Fitting a helical minibinder to a Methylobacterium transporter

The surface this binder covers is a largely hydrophobic patch of beta strands and an adjoining loop on a transporter from Methylobacterium. The binder has 93 residues and meets it with three helices and a short tail. All structures and outcomes here are predictions, with no affinity measurements behind them.

Target sequence: MKARFRRTVAALGALVLSFTGTAAHAASAAQPGQTLGLPTGAQLPIGLILLDTSSFGIRDTSPVQSESNINLPGVVWVPGVHIFGGRLHLIYIQPVVAARSAAAGGRYQSGIGVPLVAAQLAWKLSGNFNVSYLLGGYLPIDTQFLINQGSIQQRFAATYNGDGWNVTGNLLYGTYLDATNKQGAFYPDFLNLDVTATKKFGKWEIGPVAFGSTDLPTNRLNYRHQGQVAVGGLVGYNFGDFFIQAYVTRDVIERNYGGYDTRGWLRSVFFLYKQAEPGAPMGGLLARNQP

Starting binder: SKDEEMAKKIAKAFNNMLSGLAKAYKALGKALFDIFNDDDLDDDEKAEKIDEAMEEFGKAMRQVIKNLKKGLKNASDDEEYKKLIDFLFSKFD

A model of the two together, with the target as the first chain:
Amino acid sequence: MKARFRRTVAALGALVLSFTGTAAHAASAAQPGQTLGLPTGAQLPIGLILLDTSSFGIRDTSPVQSESNINLPGVVWVPGVHIFGGRLHLIYIQPVVAARSAAAGGRYQSGIGVPLVAAQLAWKLSGNFNVSYLLGGYLPIDTQFLINQGSIQQRFAATYNGDGWNVTGNLLYGTYLDATNKQGAFYPDFLNLDVTATKKFGKWEIGPVAFGSTDLPTNRLNYRHQGQVAVGGLVGYNFGDFFIQAYVTRDVIERNYGGYDTRGWLRSVFFLYKQAEPGAPMGGLLARNQP
Amino acid sequence: SKDEEMAKKIAKAFNNMLSGLAKAYKALGKALFDIFNDDDLDDDEKAEKIDEAMEEFGKAMRQVIKNLKKGLKNASDDEEYKKLIDFLFSKFD
């Protein structure tokens, strides 16, 4: 039973790789652009936050366009703990993906991606400047899709949030524990940058966004380094106990990424509960920095 | 096992949440499309109807979270677990 099962899984894995062996296959474990619109350098309110970032994109892959629906539901727990003066955020994100490519004959395939488990420290500096550091891991899973190996994720973010602005840069650095997935496909380490410059007008938020992604150097001979830069716009609306954001992005630079991607994104962020800041003055500055 | 059954119910609750989000967004999109294309409305009337559409969307989204809470509570019969879910979702009673 076990030997036949392993051969069957290996044969199915090899078949899936044959169907998904296009250039669009080399995405990073952290989806580029997934943190656009979020003030990732800033402290979150103490409590529990439920979020989803869902997107649908069409990539101009030749000869047939490819499509993907990527959903990133997750939770953030902010227990009120401070370490080295930074507020602790505990993060879990579970990707749910459906994709269609020419190799799969135009049929959608769906499944789960590698989940992120991470801890982030966020510091409020002088004025309206904030920085954060995230350390986490993408946990290996037995998926039939692209990336199924484990990786380490580090993120460095800075946020200006004065006068209703959200100006954020978030640098995402990924290092794979294995350079190849379970099907033998190669994935180099990567660097992503998410940039947001939005302003609030009452309940509304609007502004430009941009992201980039690049493979880092590898010693694999004849590997063609992949990269992209995308630009877009974001609109958001704050209901008080939750907010939404919608943004669109279009690749303006594409290098070995399987074509130019055009992508629509919808984000929902729910504050399931909040509690008073430990040791904070009553009615203090916390309300000014909440997303 | 009992833990596997609980995990499946939790996963189903989150899948239902994703479906509910998609439905709410689709309804908002249709409502906004209809407002912008209604030539019988002036700008002030359109703005008022947009506010109404955003209010209805807010109700729908809060209901999605209330349904998630209920689905999560149904994942186990343990009363301490149910109390934890009630606490964690207290803003969405």
């Amino acid at each position: 039973m076990k030997a036949r099962f392993r051969r069957t899984v290996a044969a199915l894995g090899a078949l899936v790789l044959s169907f998904t062996g296009t250039a669009a296959h080399a995405a990073s474990a952290a989806q580029p652009g997934q943190t656009l619109g979020l003030p990732t350098g800033a402290q979150l309110p103490i409590g529990l936050i439920l979020l989803d970032t869902s997107s649908f994109g069409i990539r101009d892959t030749s000869p047939v366009q490819s499509e993907s629906n990527i959903n990133l539901p997750g939770v953030v727990w902010v227990p009120g703990v401070h370490i080295f003066g930074g507020r602790l955020h505990l993060i879990y994100i579970q990707p749910v993906v459906a994709a269609r490519s020419a190799a799969a004959g135009g049929r959608y395939q769906s499944g789960i991606g590698v989940p992120l488990v991470a801890a982030q420290l966020a510091w409020k500096l002088s004025g309206n400047f904030n920085v954060s550091y995230l350390l986490g891991g993408y946990l290996p899973i037995d998926t039939q899709f692209l990336i199924n190996q484990g990786s380490i994720q580090q993120r460095f973010a800075a946020t200006y949030n004065g006068d209703g602005w959200n100006v954020t840069g978030n640098l995402l650095y990924g290092t794979y524990l294995d350079a190849t997935n379970k099907q033998g496909a190669f994935y180099p380490d990567f660097l992503n940058l998410d940039v947001t410059a939005t302003k609030k007008f009452g309940k509304w938020e609007i502004g430009p966004v941009a992201f980039g992604s690049t493979d880092l150097p590898t010693n694999r001979l004849n590997y063609r380094h992949q990269g992209q830069v995308a630009v877009g716009g974001l609109v958001g609306y704050n209901f008080g106990d939750f907010f939404i954001q919608a943004y669109v992005t279009r690749d303006v630079i594409e290098r070995n990424y399987g074509g130019y991607d055009t992508r629509g994104w919808l984000r929902s962020v729910f504050f399931l509960y909040k509690q008073a800041e430990p040791g904070a003055p009553m009615g203090g500055l916390l309300a000014r920095n909440q997303p | 096992s009992k833990d596997e059954e609980m995990a499946k119910k939790i996963a189903k609750a989150f899948n239902n949440m994703l479906s509910g989000l998609a439905k709410a967004y689709k309804a908002l999109g249709k409502a906004l499309f209809d407002i912008f294309n209604d030539d019988d409305l002036d700008d002030d009337e359109k703005a008022e109807k947009i506010d109404e559409a955003m209010e209805e969307f807010g109700k729908a989204m809060r209901q999605v979270i209330k349904n998630l809470k209920k689905g999560l509570k149904n994942a186990s019969d343990d009363e301490e677990y149910k109390k934890l879910i009630d606490f964690l979702f207290s803003k969405f009673d």

Each round mutates the template, meaning the best binder so far, and is judged against it.

Q: Round 1 makes Tyr25Trp/Ile65Tyr. Tyr25 rests against target Ile244 and Leu266 and hydrogen-bonds to Ser268 and the Arg267 backbone, while Ile65 touches target Phe270. What happens?

A: Predicted binding is far weaker, and the template stays. The variant cannot be placed reliably. Losing the tyrosine hydroxyl may break hydrogen bonds, and either larger side chain could crowd the interface.

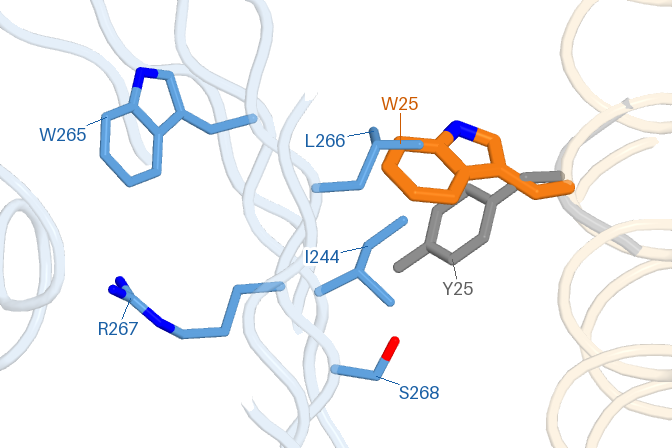
Tyr25Trp overlaid on the earlier pose, with the old side chain gray, the new one orange, and target residues including Ile244, Leu266 and Ser268 blue. Throughout, dashed lines are the polar contacts of just the one model drawn; the text follows the consensus of the predictions, so the two can differ.

Q: Round 2 tries Leu18Gln/Leu88Met. Leu18 has no consistent target partner, and Leu88 touches target Leu48 and Tyr273. How does the pair fare?

A: The modelled interaction gets much stronger, and this becomes the template. Gln18 grazes target Asp52 and Pro73, while Met88 keeps only Leu48. An amide may suit the nearby aspartate better than leucine does, but these modest changes hardly explain so large a gain.

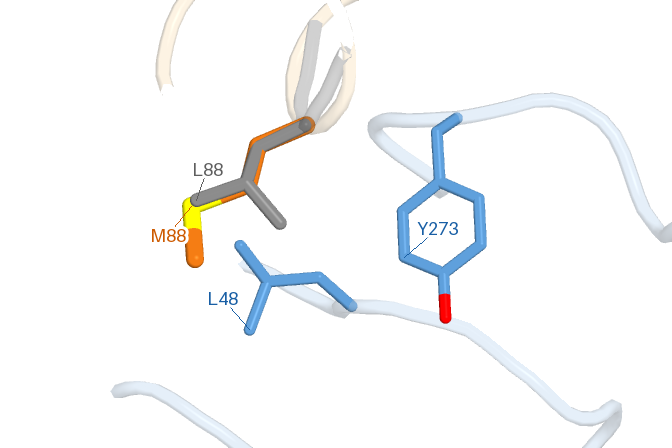
Leu88Met beside target Leu48 and Tyr273, with the old binder overlaid on the new pose.

Q: Round 3 introduces Met54Phe/Phe89Val. Met54 lies among target Trp204, Tyr237 and Phe239, and Phe89 meets target Leu272. What follows?

A: The pair is expected to reduce affinity sharply and is dropped. No dependable binding arrangement emerges. A rigid ring may not fit where methionine can bend, and valine may fall short of Leu272.

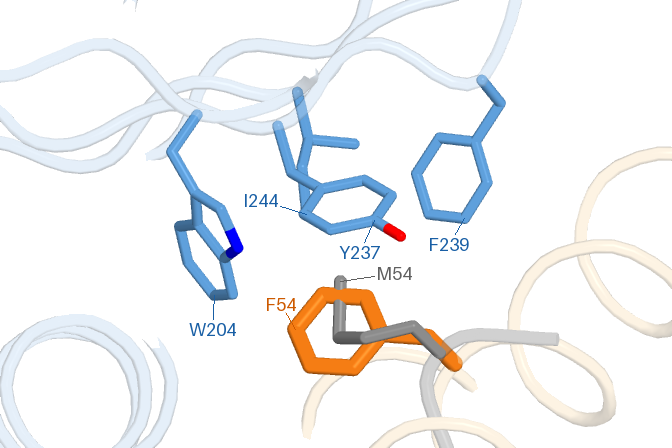
Met54Phe with target Trp204, Tyr237 and Phe239.

Q: Round 4 makes Asp43Tyr/Phe87Tyr. Asp43 makes no lasting contact, and Phe87 leans on target Tyr273. What is the effect?

A: Predicted binding is about the same, so the template stands. Tyr43 finds no partner and Tyr87 still meets target Tyr273, suggesting that the added hydroxyl matters little.

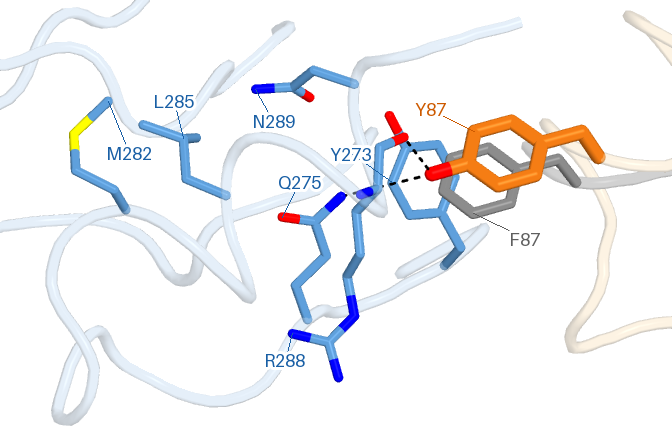
Phe87Tyr with target Tyr273, Gln275 and Met282.

Q: Round 5 alters the tail with Lys91Asn/Phe92Trp. Lys91 touches target Leu272, and their backbones hydrogen-bond. Phe92 contacts target Asp241, Phe270 and Leu272. How does the design respond?

A: Predicted binding is stronger, and both mutations enter the template. Asn91 keeps the Leu272 interactions and reaches target Tyr273, Trp92 adds target Phe242, and both hydrogen-bond to the target's Phe271 backbone. The tail probably fastens better to this strand, though either mutation could be responsible.

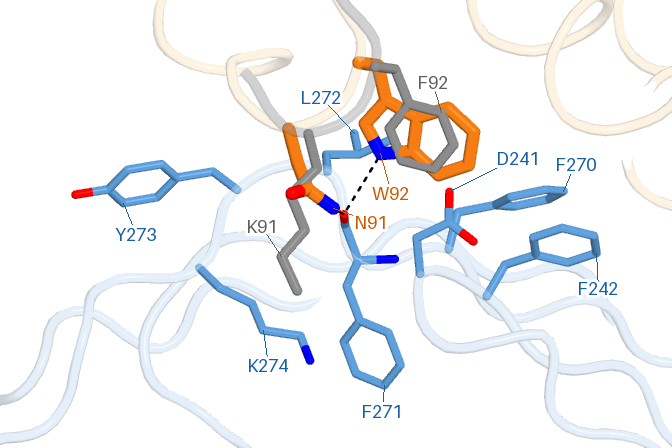
Lys91Asn/Phe92Trp with target Phe242, Phe271, Leu272 and Tyr273.

Q: Round 6 tries Ile50Phe/Asn91Phe. Ile50 touches target Trp204, while Asn91 bonds to the backbone of target Phe271 and Leu272 and contacts Tyr273. What do the rings do?

A: The modelled interaction gets far weaker, and neither is kept. The binder sits differently, with neither phenylalanine holding a target contact. Phenylalanine cannot supply asparagine's side-chain hydrogen bonding, which may release the tail, and bulk at position 50 could contribute.

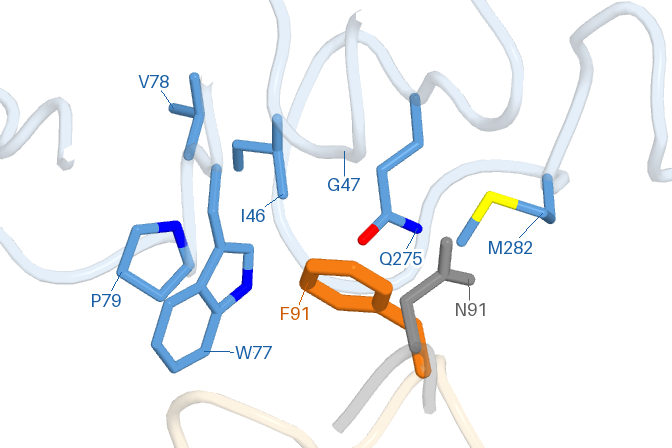
Asn91Phe with target Ile46, Trp77 and Pro79, the old binder overlaid on the new pose.

Q: Round 7 makes Met54Ile/Phe89His. Met54 sits against target Trp204, Tyr237 and Phe239, and Phe89 against target Leu272. What results?

A: This is expected to reduce affinity, so the template is unchanged. Both positions keep their partners, but binder Ile50 loses target Trp204 and binder Arg62 no longer nestles against target Asp241. Isoleucine's branching may nudge the second helix, and the more polar histidine may suit Leu272 less well.

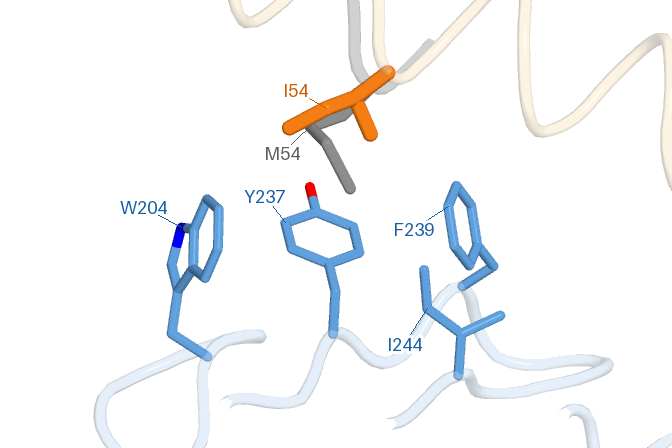
Met54Ile with target Trp204, Tyr237 and Phe239.

Q: Round 8 introduces Phe14Glu/Met54Arg. Phe14 only brushes target Leu50, and Met54 occupies the same aromatic cluster. What do the charges bring?

A: Predicted binding is much weaker, and the variant is set aside. The binder relocates, with Glu14 against target Val235 and Arg54 touching target Ala98 and hydrogen-bonding to Asn69 and Asn71. The cost of burying charges on the original hydrophobic surface is a likely cause.

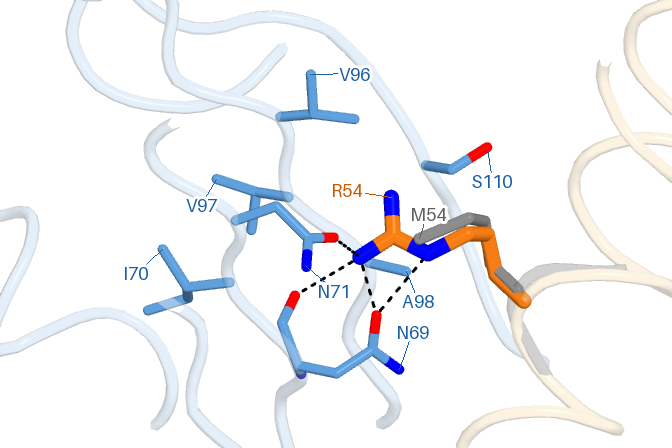
Met54Arg with target Asn69, Asn71 and Ala98, the old binder overlaid on the new pose.

Q: Round 9 tries Ile65Trp/Met88Trp. Ile65 contacts target Phe270, and Met88 contacts target Leu48. How do tryptophans compare?

A: The modelled interaction gets far weaker, leaving the template in place. The binder's position becomes uncertain. Tryptophan is plausibly too bulky at one or both sites, echoing round 1, which also put a ring at position 65.

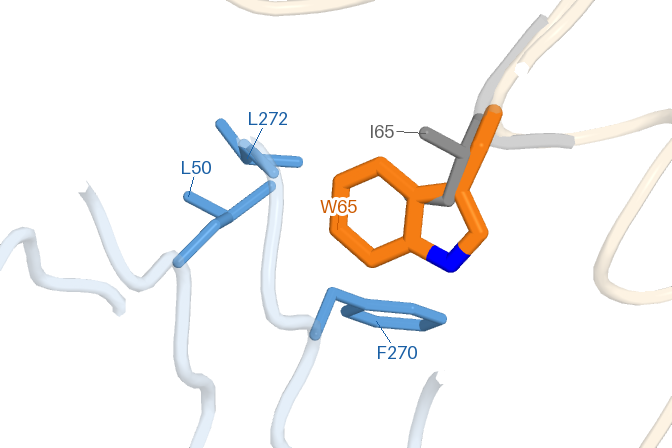
Ile65Trp overlaid on the earlier pose, with target Leu50, Phe270 and Leu272.

Q: Round 10 makes Met54Val/Arg62Val. Met54 touches the aromatic cluster. Arg62 forms a salt bridge with target Asp241, lies against Phe242 and hydrogen-bonds to the Phe239 backbone. What happens?

A: The pair is expected to reduce affinity greatly and is discarded. Val54 reaches only target Phe239, and Val62 loses contact. The binder slides, bringing its Ile10, Ala11 and Phe14 onto target Tyr92, Gln94 and Gly74, respectively. Binder Tyr25 loses its bond to target Arg267, while binder Ile50 and Phe57 leave target Trp204 and Phe239. Short, uncharged valines probably cannot anchor the second helix to the loop.

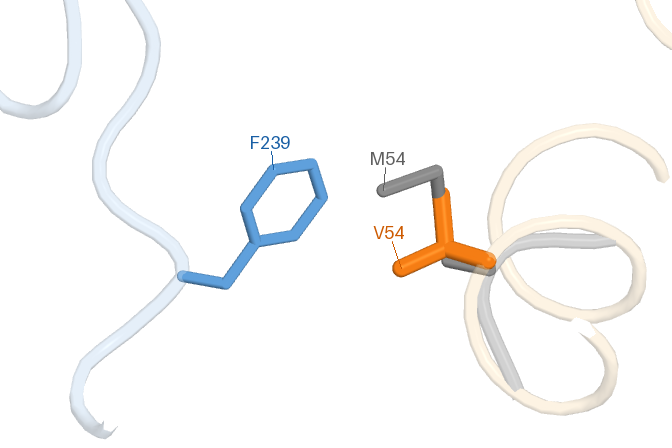
Met54Val beside target Phe239, with the old binder overlaid on the new pose.

Q: Round 11 introduces Met17Tyr/Trp92Phe. Met17 skims target Leu50. Trp92 touches target Asp241, Phe242, Phe270 and Leu272 and bonds to the Phe271 backbone. What is the effect?

A: The pair is expected to enhance affinity and forms the new template. Tyr17 lies against target Leu50, Asp52 and Phe270 and hydrogen-bonds to Asp52, while Phe92 retains only target Asp241 and Leu272. Tyrosine's ring and hydroxyl seem well matched to this mixed surface, although its effect is not separated from the return to Phe92.

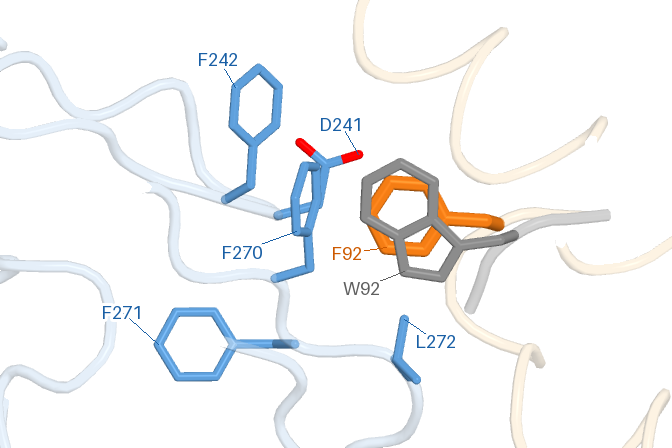
Trp92Phe with target Asp241, Phe242, Phe270 and Leu272.

Q: Round 12 tries Met61Phe/Met88Leu. Met61 rests on target Phe242 and Phe270, and Met88 on target Leu48. How does this fare?

A: Predicted binding is far weaker, so both methionines stay. Phe61 adds target Ser268 and Leu88 regains target Tyr273, but binder Arg62 loses its close fit against target Asp241. The ring may disturb the neighbouring loop contact, or undoing a round 2 mutation may be costly. The contacts alone do not explain the size of the drop.

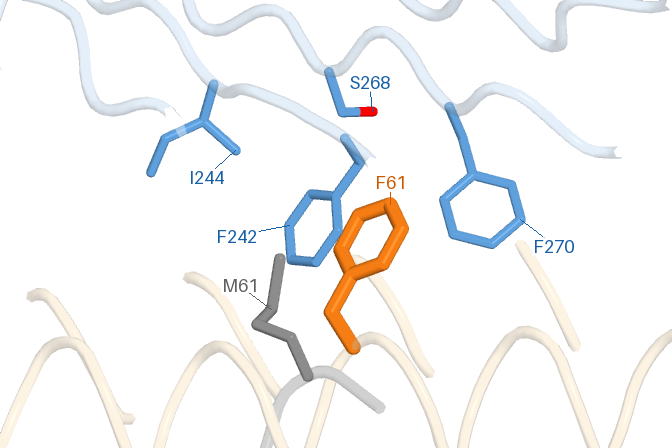
Met61Phe with target Phe242, Ser268 and Phe270.

Q: Round 13 makes Arg62Asn/Asn91Val. Arg62 engages target Phe239, Asp241 and Phe242, and Asn91 bonds to the backbone of target Phe271 and Leu272. What follows?

A: The modelled interaction gets much weaker, and the template holds. No trustworthy placement is found. Asparagine cannot form the salt bridge and valine has no polar side chain, so the binder may lose its hold on both loop and strand.

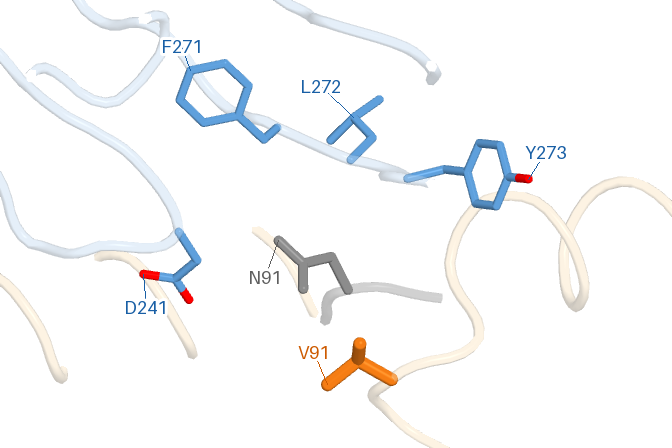
Asn91Val overlaid on the earlier pose, with target Phe271, Leu272 and Tyr273.

Q: Round 14 introduces Glu4Lys/Leu21Met. Glu4 has no regular target partner, and Leu21 touches target Phe270. What results?

A: Predicted binding is essentially unchanged, and the template is retained. Lys4 remains unengaged and Met21 still meets target Phe270, so one aliphatic side chain apparently stands in for the other.

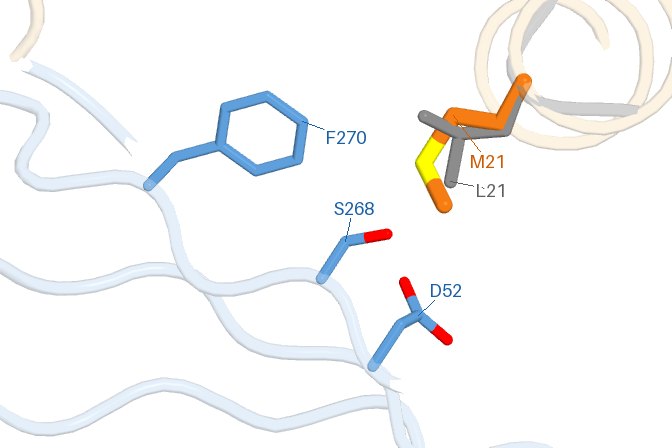
Leu21Met with target Asp52, Ser268 and Phe270.

The best design is the round 11 template, which carries Met17Tyr/Leu18Gln/Leu88Met/Lys91Asn. Its interface is modelled with confidence, and its predicted binding is far stronger than that of the starting binder.

Final binder: SKDEEMAKKIAKAFNNYQSGLAKAYKALGKALFDIFNDDDLDDDEKAEKIDEAMEEFGKAMRQVIKNLKKGLKNASDDEEYKKLIDFMFSNFD

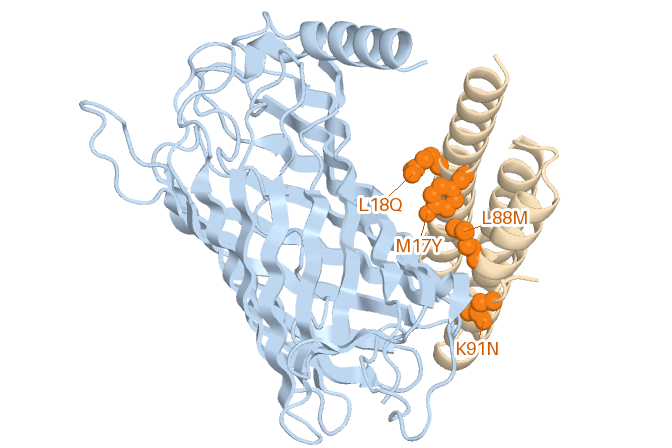
The final complex, with the target pale blue, the binder pale orange and side chains that differ from the start as orange spheres.

Because the mutations came in pairs, preferences at single positions are inferences. The predictions favor a hydrophobic face with flexible or moderately sized side chains: binder Met54 among target Trp204, Tyr237 and Phe239, binder Leu21, Met61 and Ile65 around target Phe270, and binder Met88 on target Leu48. The binder's Phe57, Phe87, Phe89 and Phe92 complete this face, and methionine at 21 and tyrosine at 87 appear tolerated.

They also favor well-placed polar groups. Binder Tyr17 and Gln18 both hydrogen-bond to target Asp52 in the final model, and binder Tyr25 bonds to target Ser268 and the Arg267 backbone. Binder Arg62 supplies a positive charge for target Asp241, while binder Ser90 and Asn91 tie the tail to the target backbone around Leu272.

The predictions argue against rings at binder positions 61 and 65, branched, aromatic or charged replacements for Met54, and removal of the polar groups at 25, 62 and 91. On this surface, they favor side chains that fit while leaving the polar anchors undisturbed.